# Reading a minibinder interface with NAD-glutamate dehydrogenase

The target sequence, from NAD-glutamate dehydrogenase: MTDDAPVTEQPDTRPLDELLDDIYHGQERISQADIYRRAVAAELPAELLTRIAALPQGEYAVDEAADLLGGTVA

The starting minibinder, 81 residues long: MSEVQKKAARIIKILEKEPEKREEAEKLYKELIEEFKRLIKEGKEEEALVLRNILIFIGEYKGDEEDIEEVEKLFEKFLNQ

Modelled complex:
């Protein structure tokens, strides 16, 4: 019964980190819509796509986006 | 969901970089709509929600309000049943 919940697909923050580094290279702030578009194009995991879709409209600095989307902020 | 995400990424790339291949993007979008209907029929609510969001975003991006309305109506009926 407990074997239905494998843990092997959970750690996917690295693709988000790489995406954010690419889109914010030299940039100050990027809109929620642009983050989502690039995330879809980069085939980010569905959970991350859902989180990005839930972000309020507006522009985000890289640190803000990482904090809101990663969920594992130090 | 991997196949869905690959098709969605391909649609975005066509619309951004290869507008002359618009027919391919429309074909892929229709395939995603059919998968959405299949997910609903199978009762896979979480997967259907993810695909709904993708379909709405692409529909807005390419300016097809009719497709957006179809997706929204299908999902609303699903949730109300």
């Amino acid at each position: 019964m407990t074997d239905d919940a494998p843990v092997t697909e959970q750690p996917d923050t690295r693709p988000l980190d790489e995406l954010l580094d690419d889109i914010y290279h030299g940039q100050e702030r990027i809109s929620q819509a642009d983050i989502y578009r690039r995330a879809v194009a980069a085939e980010l995991p569905a959970e991350l796509l859902t989180r990005i879709a839930a972000l309020p409209q507006g522009e985000y600095a890289v640190d803000e986006a990482a904090d809101l989307l990663g969920g594992t902020v130090a | 969901m991997s196949e869905v995400q690959k098709k969605a990424a391909r649609i975005i790339k066509i619309l951004e970089k290869e507008p002359e291949k618009r027919e391919e993007a429309e074909k892929l979008y229709k395939e995603l709509i059919e998968e959405f209907k299949r997910l609903i029929k199978e009762g896979k609510e979480e997967e259907a929600l993810v695909l709904r969001n993708i379909l709405i975003f692409i529909g807005e991006y390419k300016g097809d309000e009719e497709d957006i309305e179809e997706v929204e109506k299908l999902f609303e009926k699903f949730l109300n049943q």

The site spanned two target helices and the loop between them. One helix offered Y36, R37, V40 and A41, the loop carried E43, L44 and P45, and the next helix presented A46, L49, T50 and A53. All structures and binding effects described here were computed rather than measured.

From the binder's helix 1, Q5 hydrogen-bonded to the backbone of target L44, A9 lay against target A41 and E43, I12 met target V40, and E16 formed a salt bridge with target R37. From helix 3, V50 touched target A46, F57 covered target Y36 and R37, and Y61 also leaned on R37. Each trial applied one or more swaps to the baseline, the best design up to that point.

## Helix 3 at target Y36 and R37

In trial 1, K6Y+F57K made the modelled interaction much weaker. Binder K6 had grazed target E43, and F57 had rested on target Y36 and R37. The variant could not be placed reliably. Removing a positive charge near a glutamate and adding one near an arginine could both have been costly, but the trial did not separate them.

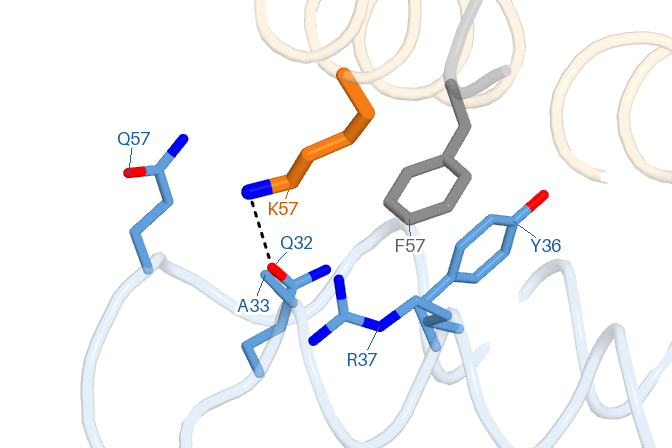
Binder F57K near target Y36 and R37, with the old side chain gray, the new one orange and target residues blue. In every panel, a dashed line is a polar contact in that particular model; the text follows the consensus of the predictions, so the two can differ.

Trial 2, A9M+F57Q, left predicted binding about the same, so the starting design stayed. The longer M9 reached target V40, E43 and L49. The binder's new Q57 gave up target R37, but hydrogen-bonded to target Q32 and lay against A33 and Y36. As the binder shifted, its Q5 traded the L44 backbone for hydrogen bonds to target Y36 and T50. Gains and losses may have balanced.

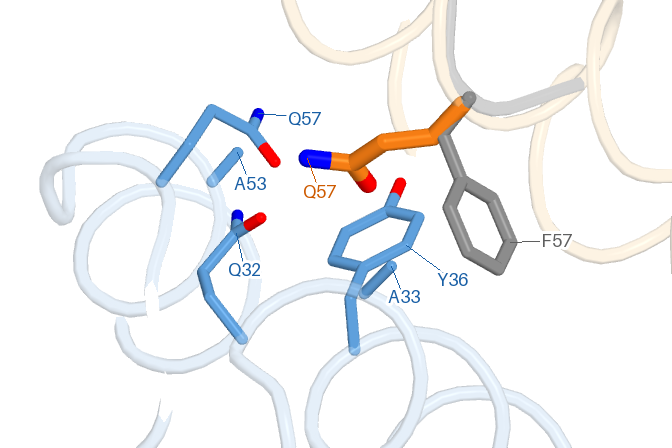
Binder F57Q near target Q32, A33 and Y36, with the old binder laid onto the new pose.

## Helix 1 and the target loop

Trial 3, Q5L+E16I+L49E+F78I, was predicted to weaken binding greatly, and the baseline held. Leucine and isoleucine could not supply the hydrogen bond of binder Q5 or the salt bridge of E16. Binder L49 and F78 had no lasting target contact, so those swaps may have disturbed the fold. No dependable binding arrangement emerged.

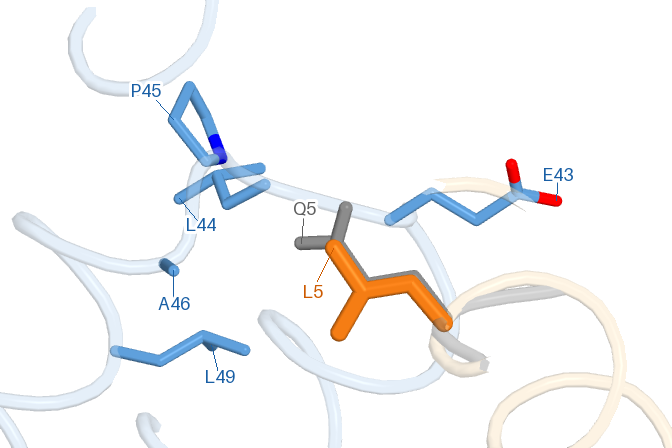
Binder Q5L near target E43, L44 and A46, with the variant laid onto the earlier design's pose.

With M1S+K6E+L39V+E65A in trial 4, the modelled interaction got stronger, and this became the baseline. Binder S1 brushed target A46 and T50, while E6, V39 and A65 made no steady contact. The binder shifted, and its Q5 now hydrogen-bonded to target Y36 and T50 and rested on A46. It lost the bond to the target L44 backbone, along with A9's contact with target A41 and E16's salt bridge. These mixed changes singled out no swap as the cause.

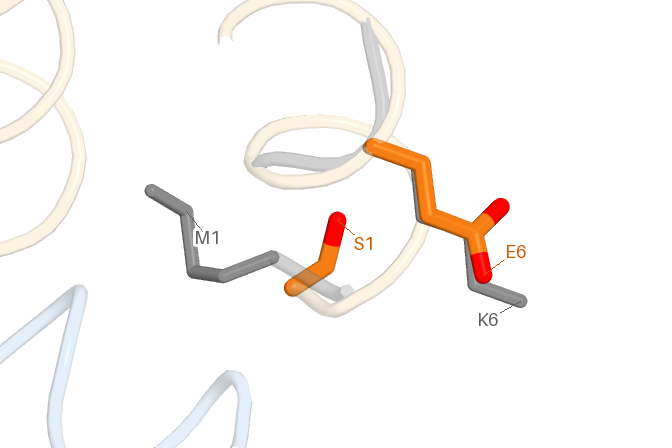
Binder M1S+K6E, with the old binder laid onto the new pose.

Trial 5, Q5N, was computed to be unfavorable and was dropped. Asparagine carries the same amide as glutamine on a shorter arm. It kept the contacts with target A46, L49 and T50 and added a hydrogen bond to the A46 backbone, but lost the one to Y36. Reach may have mattered here, since even the return of binder E16's salt bridge and extra helix 3 packing did not compensate.

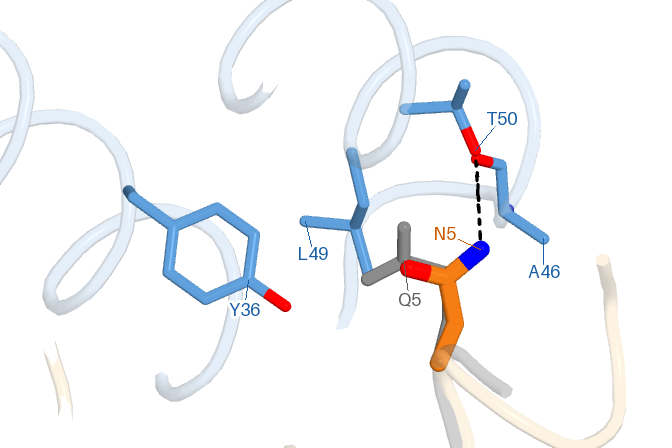
Binder Q5N among target Y36, A46, L49 and T50.

Q5E, in trial 6, was expected to hurt badly and was also dropped. Where glutamine had hydrogen-bonded to target Y36 and T50, the variant gave no trustworthy placement. Glutamate has nearly the same shape, so the likely trouble was its charge in a partly enclosed spot, or the loss of a hydrogen-bond donor.

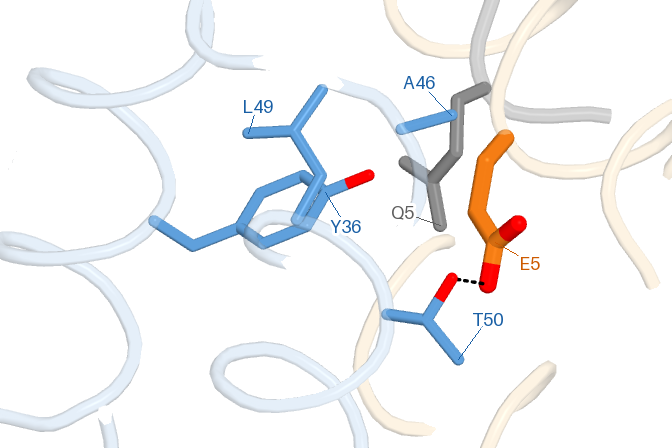
Binder Q5E among target Y36, A46, L49 and T50.

## The margins of the interface

Trial 7, G59A, made no appreciable difference to predicted binding and was not kept. Alanine generally suits a helix better than glycine, but neither residue made steady contact with the target from this helix 3 position.

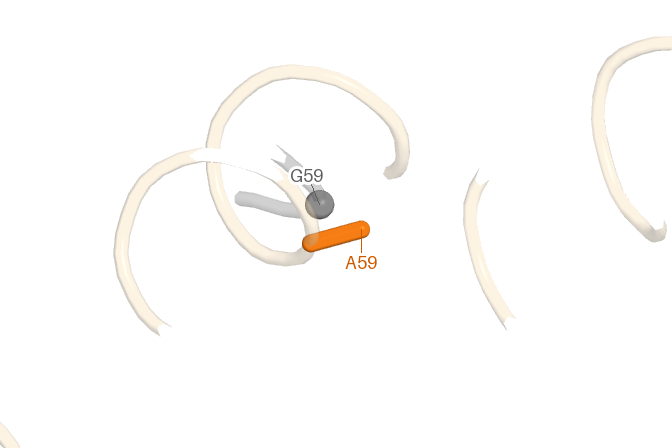
The G59A swap in the binder.

Trial 8, E6K, was predicted to strengthen binding and gave the next baseline. The restored lysine lightly touched target E43, which the glutamate had not. The binder shifted, bringing A9 against target A41 and E43, while Q5 left target Y36, A46 and L49 for E43. A positive charge near the acidic loop plausibly encouraged this move. The result also suggested that trial 4 had gained despite K6E.

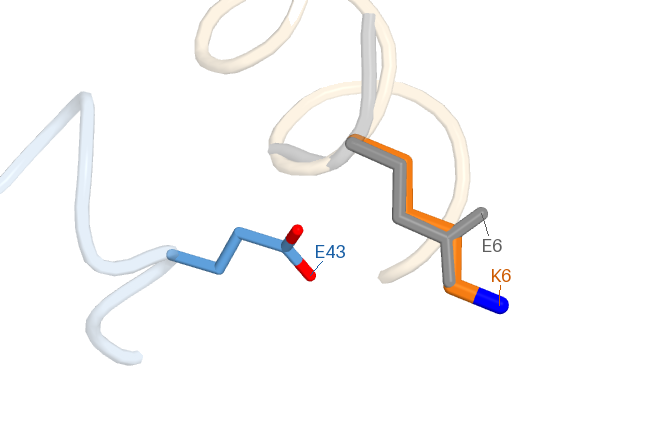
Binder E6K beside target E43, with the old binder laid onto the new pose.

## The face formed by helices 1 and 3

In trial 9, E16R+V50A+F57W+Y61F weakened the modelled interaction and was set aside. The binder adopted a different pose altogether. Its R16 hydrogen-bonded to the backbone of target D67, W57 lay against target A54, L55, P56 and L68, and A50 and F61 had no steady partners. Turning the salt-bridge partner of target R37 into another arginine may have helped displace it.

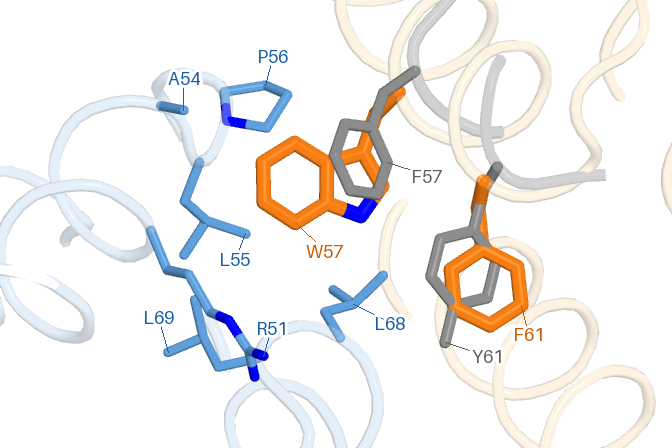
Binder F57W+Y61F near target A54, L55, P56 and L68, with the old binder laid onto the new pose.

Trial 10, Q5L+A48I, was computed to be strongly unfavorable, leaving the baseline in place. Binder L5 touched target E43 as glutamine had, and position 48 stayed out of contact. Binder A9 lost target E43, while F57 gained target A33. Such modest changes did not explain so large a decline.

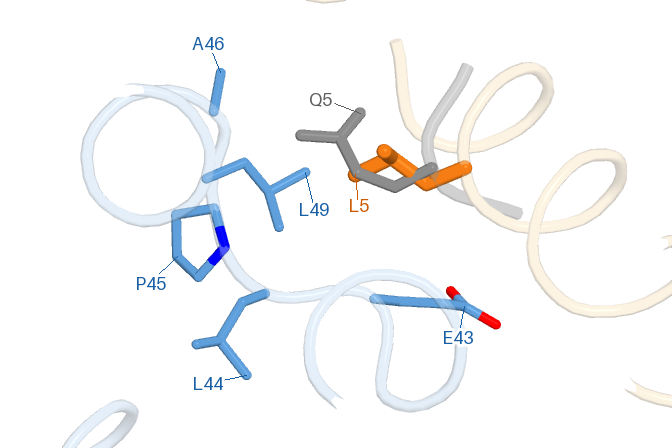
Binder Q5L beside target E43, L44, P45 and A46.

For trial 11, K6L+E16D+F57A+Y61F, predicted binding was essentially unchanged, and so the baseline stayed. Binder L6 lost target E43, and the shorter D16 lost the salt bridge. The small A57 touched only target A33, while F61 stayed against R37. The binder shifted, returning Q5 to target Y36, A46 and L49, which may have offset the losses.

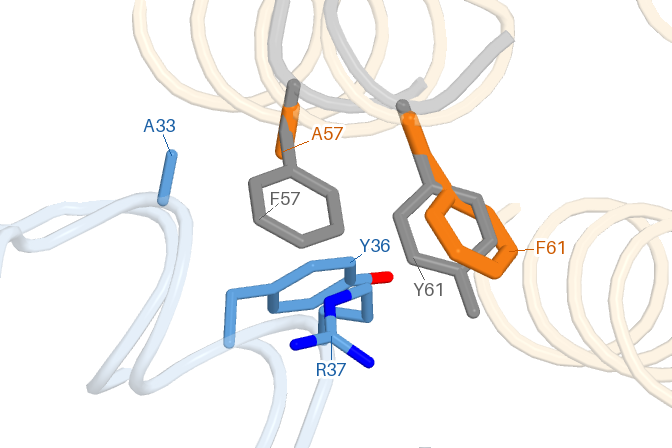
Binder F57A+Y61F near target A33, Y36 and R37, with the old binder laid onto the new pose.

F57L alone, in trial 12, was predicted to weaken binding and was not adopted. Leucine kept the contacts with target Y36 and R37 and added V40, and binder N53 settled against target Y36. The contacts offered no clear reason for the loss: touching more residues need not mean fitting better.

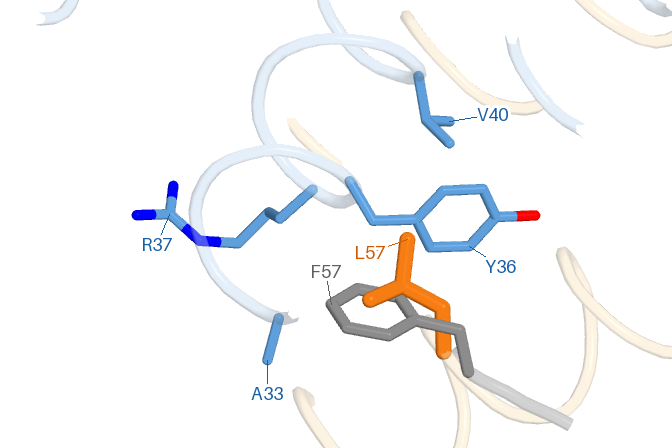
Binder F57L beside target Y36, R37 and V40.

Trial 13, A8L+I54F+F57Y+Y61D, made the modelled interaction far weaker and was discarded. Binder A8 had just reached target V40, and I54 had made a backbone hydrogen bond with target Y36. Larger side chains there may have crowded the interface, while aspartate removed the ring that had lain against target R37. Without a reliable structure for the variant, the blame could not be divided.

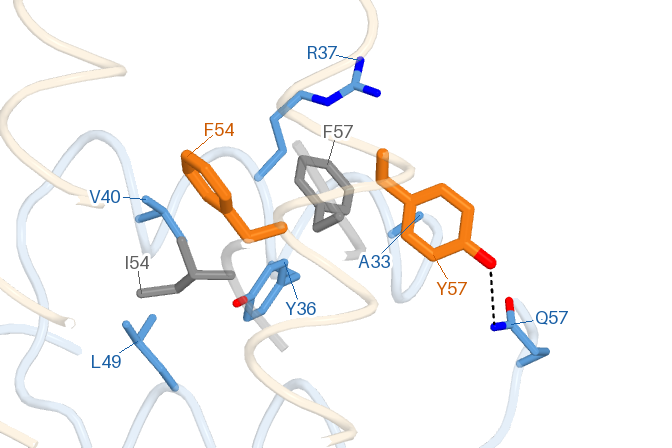
Binder I54F+F57Y near target Y36, R37, V40 and L49.

Trial 14, F57L+Y61L, was expected to help, and the pair entered the baseline. Binder L57 covered target Y36, R37 and V40, and L61 took over tyrosine's contact with R37. Binder I12 gained target A41 and I54 gained target V40, though N53 drew back from target A53.

Compare trial 12, built on the same baseline. The only difference was Y61L, which turned a predicted loss into a gain. Perhaps the two leucines together let the helices settle more snugly, since arginine's hydrocarbon stem can accept a nonpolar neighbor. Y61L was never tried alone.

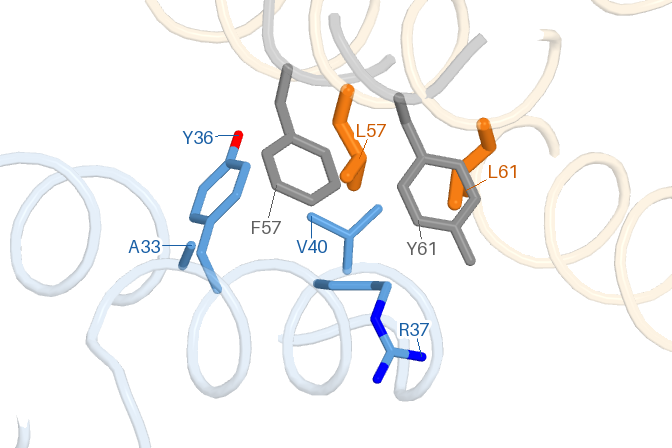
Binder F57L+Y61L beside target A33, Y36, R37 and V40.

## The charged flanks and the center

In trial 15, K6E+E16I was predicted to weaken binding sharply, so the baseline held. Binder K6 had rested on target E43 and E16 had paired with target R37, and neither replacement kept a steady contact. The binder shifted, and its A9 lost target A41 and E43. Trial 11 had tolerated losing both charged contacts, so repulsion between binder E6 and target E43, or the different helix 3 residues, may have mattered here.

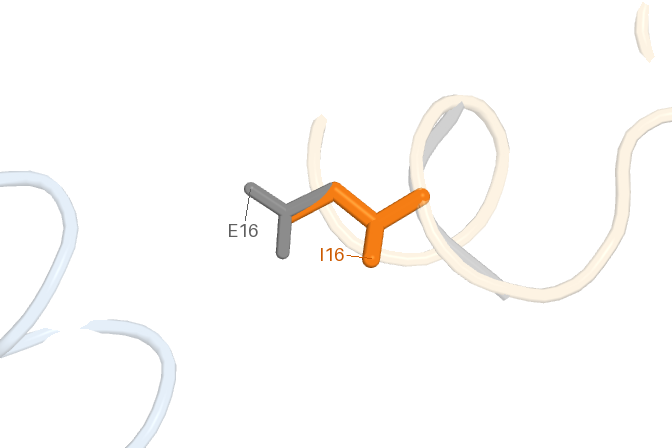
Binder E16I, with the old binder laid onto the new pose.

Trial 16, N53Y+I54Y, was computed to be highly unfavorable and went no further. Binder N53 had skimmed target Y36 and A53, and I54 had fitted against target V40. The variant had no well-defined position on the target, possibly because two tyrosines needed more room than the center allowed.

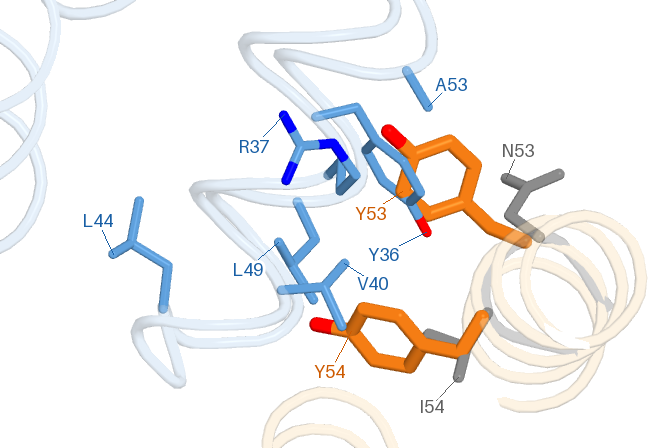
Binder N53Y+I54Y near target Y36, V40 and A53, with the variant laid onto the earlier design's pose.

With K6R+E16Y+I54T+L61I in trial 17, the modelled interaction became much weaker. The binder took a different pose, in which R6 lost target E43 and Y16 only grazed target R37. The smaller, polar T54 left target V40 for light contact with Y36 and A53, while I61 stayed on R37. Several contacts went at once, so no single swap could be blamed.

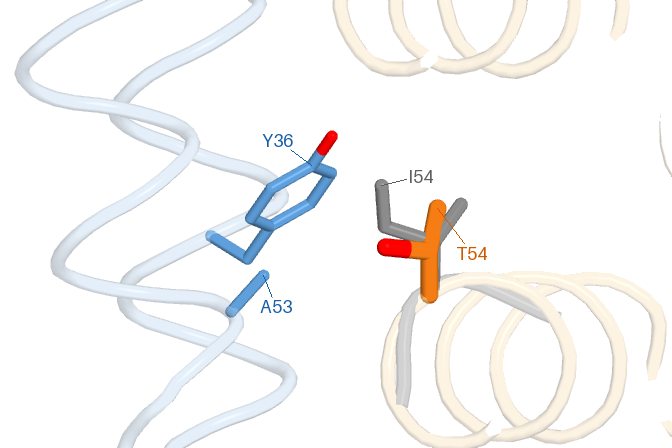
Binder I54T near target Y36 and A53, with the old binder laid onto the new pose.

## The whole interface

The best design was that of trial 14, predicted to bind far more strongly than the start. It carried M1S+L39V+F57L+Y61L+E65A, with K6 restored, and its interface was modelled with confidence.

Its sequence: SSEVQKKAARIIKILEKEPEKREEAEKLYKELIEEFKRVIKEGKEEEALVLRNILILIGELKGDAEDIEEVEKLFEKFLNQ

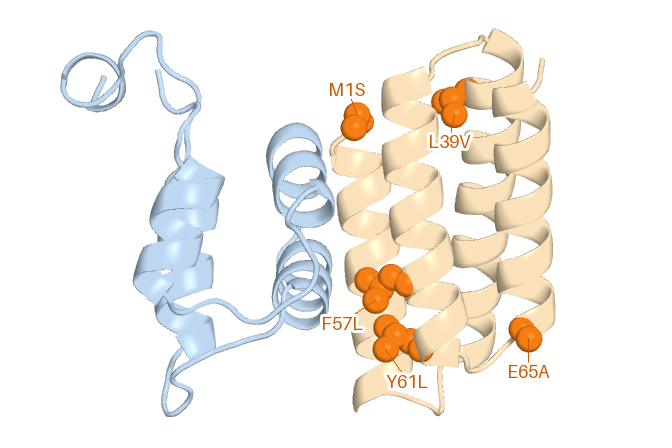
The final complex, with the target pale blue, the binder pale orange and side chains that differ from the start as orange spheres.

So what did this target want? The predictions favored a nonpolar center: binder A9 and I12 against target A41, I12 and I54 against target V40, and V50 against target A46. Over target Y36 and R37, they favored leucines at binder 57 and 61 together, though not at 57 alone. Around that center, they favored glutamine at binder 5, lysine at 6 near target E43, and glutamate at 16 opposite target R37, although some variants managed without the charged contacts.

They disfavored a shorter or acidic side chain at binder 5 and an acidic one at 6. Bulky aromatics at 53 and 54, charges at 57 or 61, and nonpolar or positive residues at 16 also looked worth avoiding, though that evidence came only from combined swaps.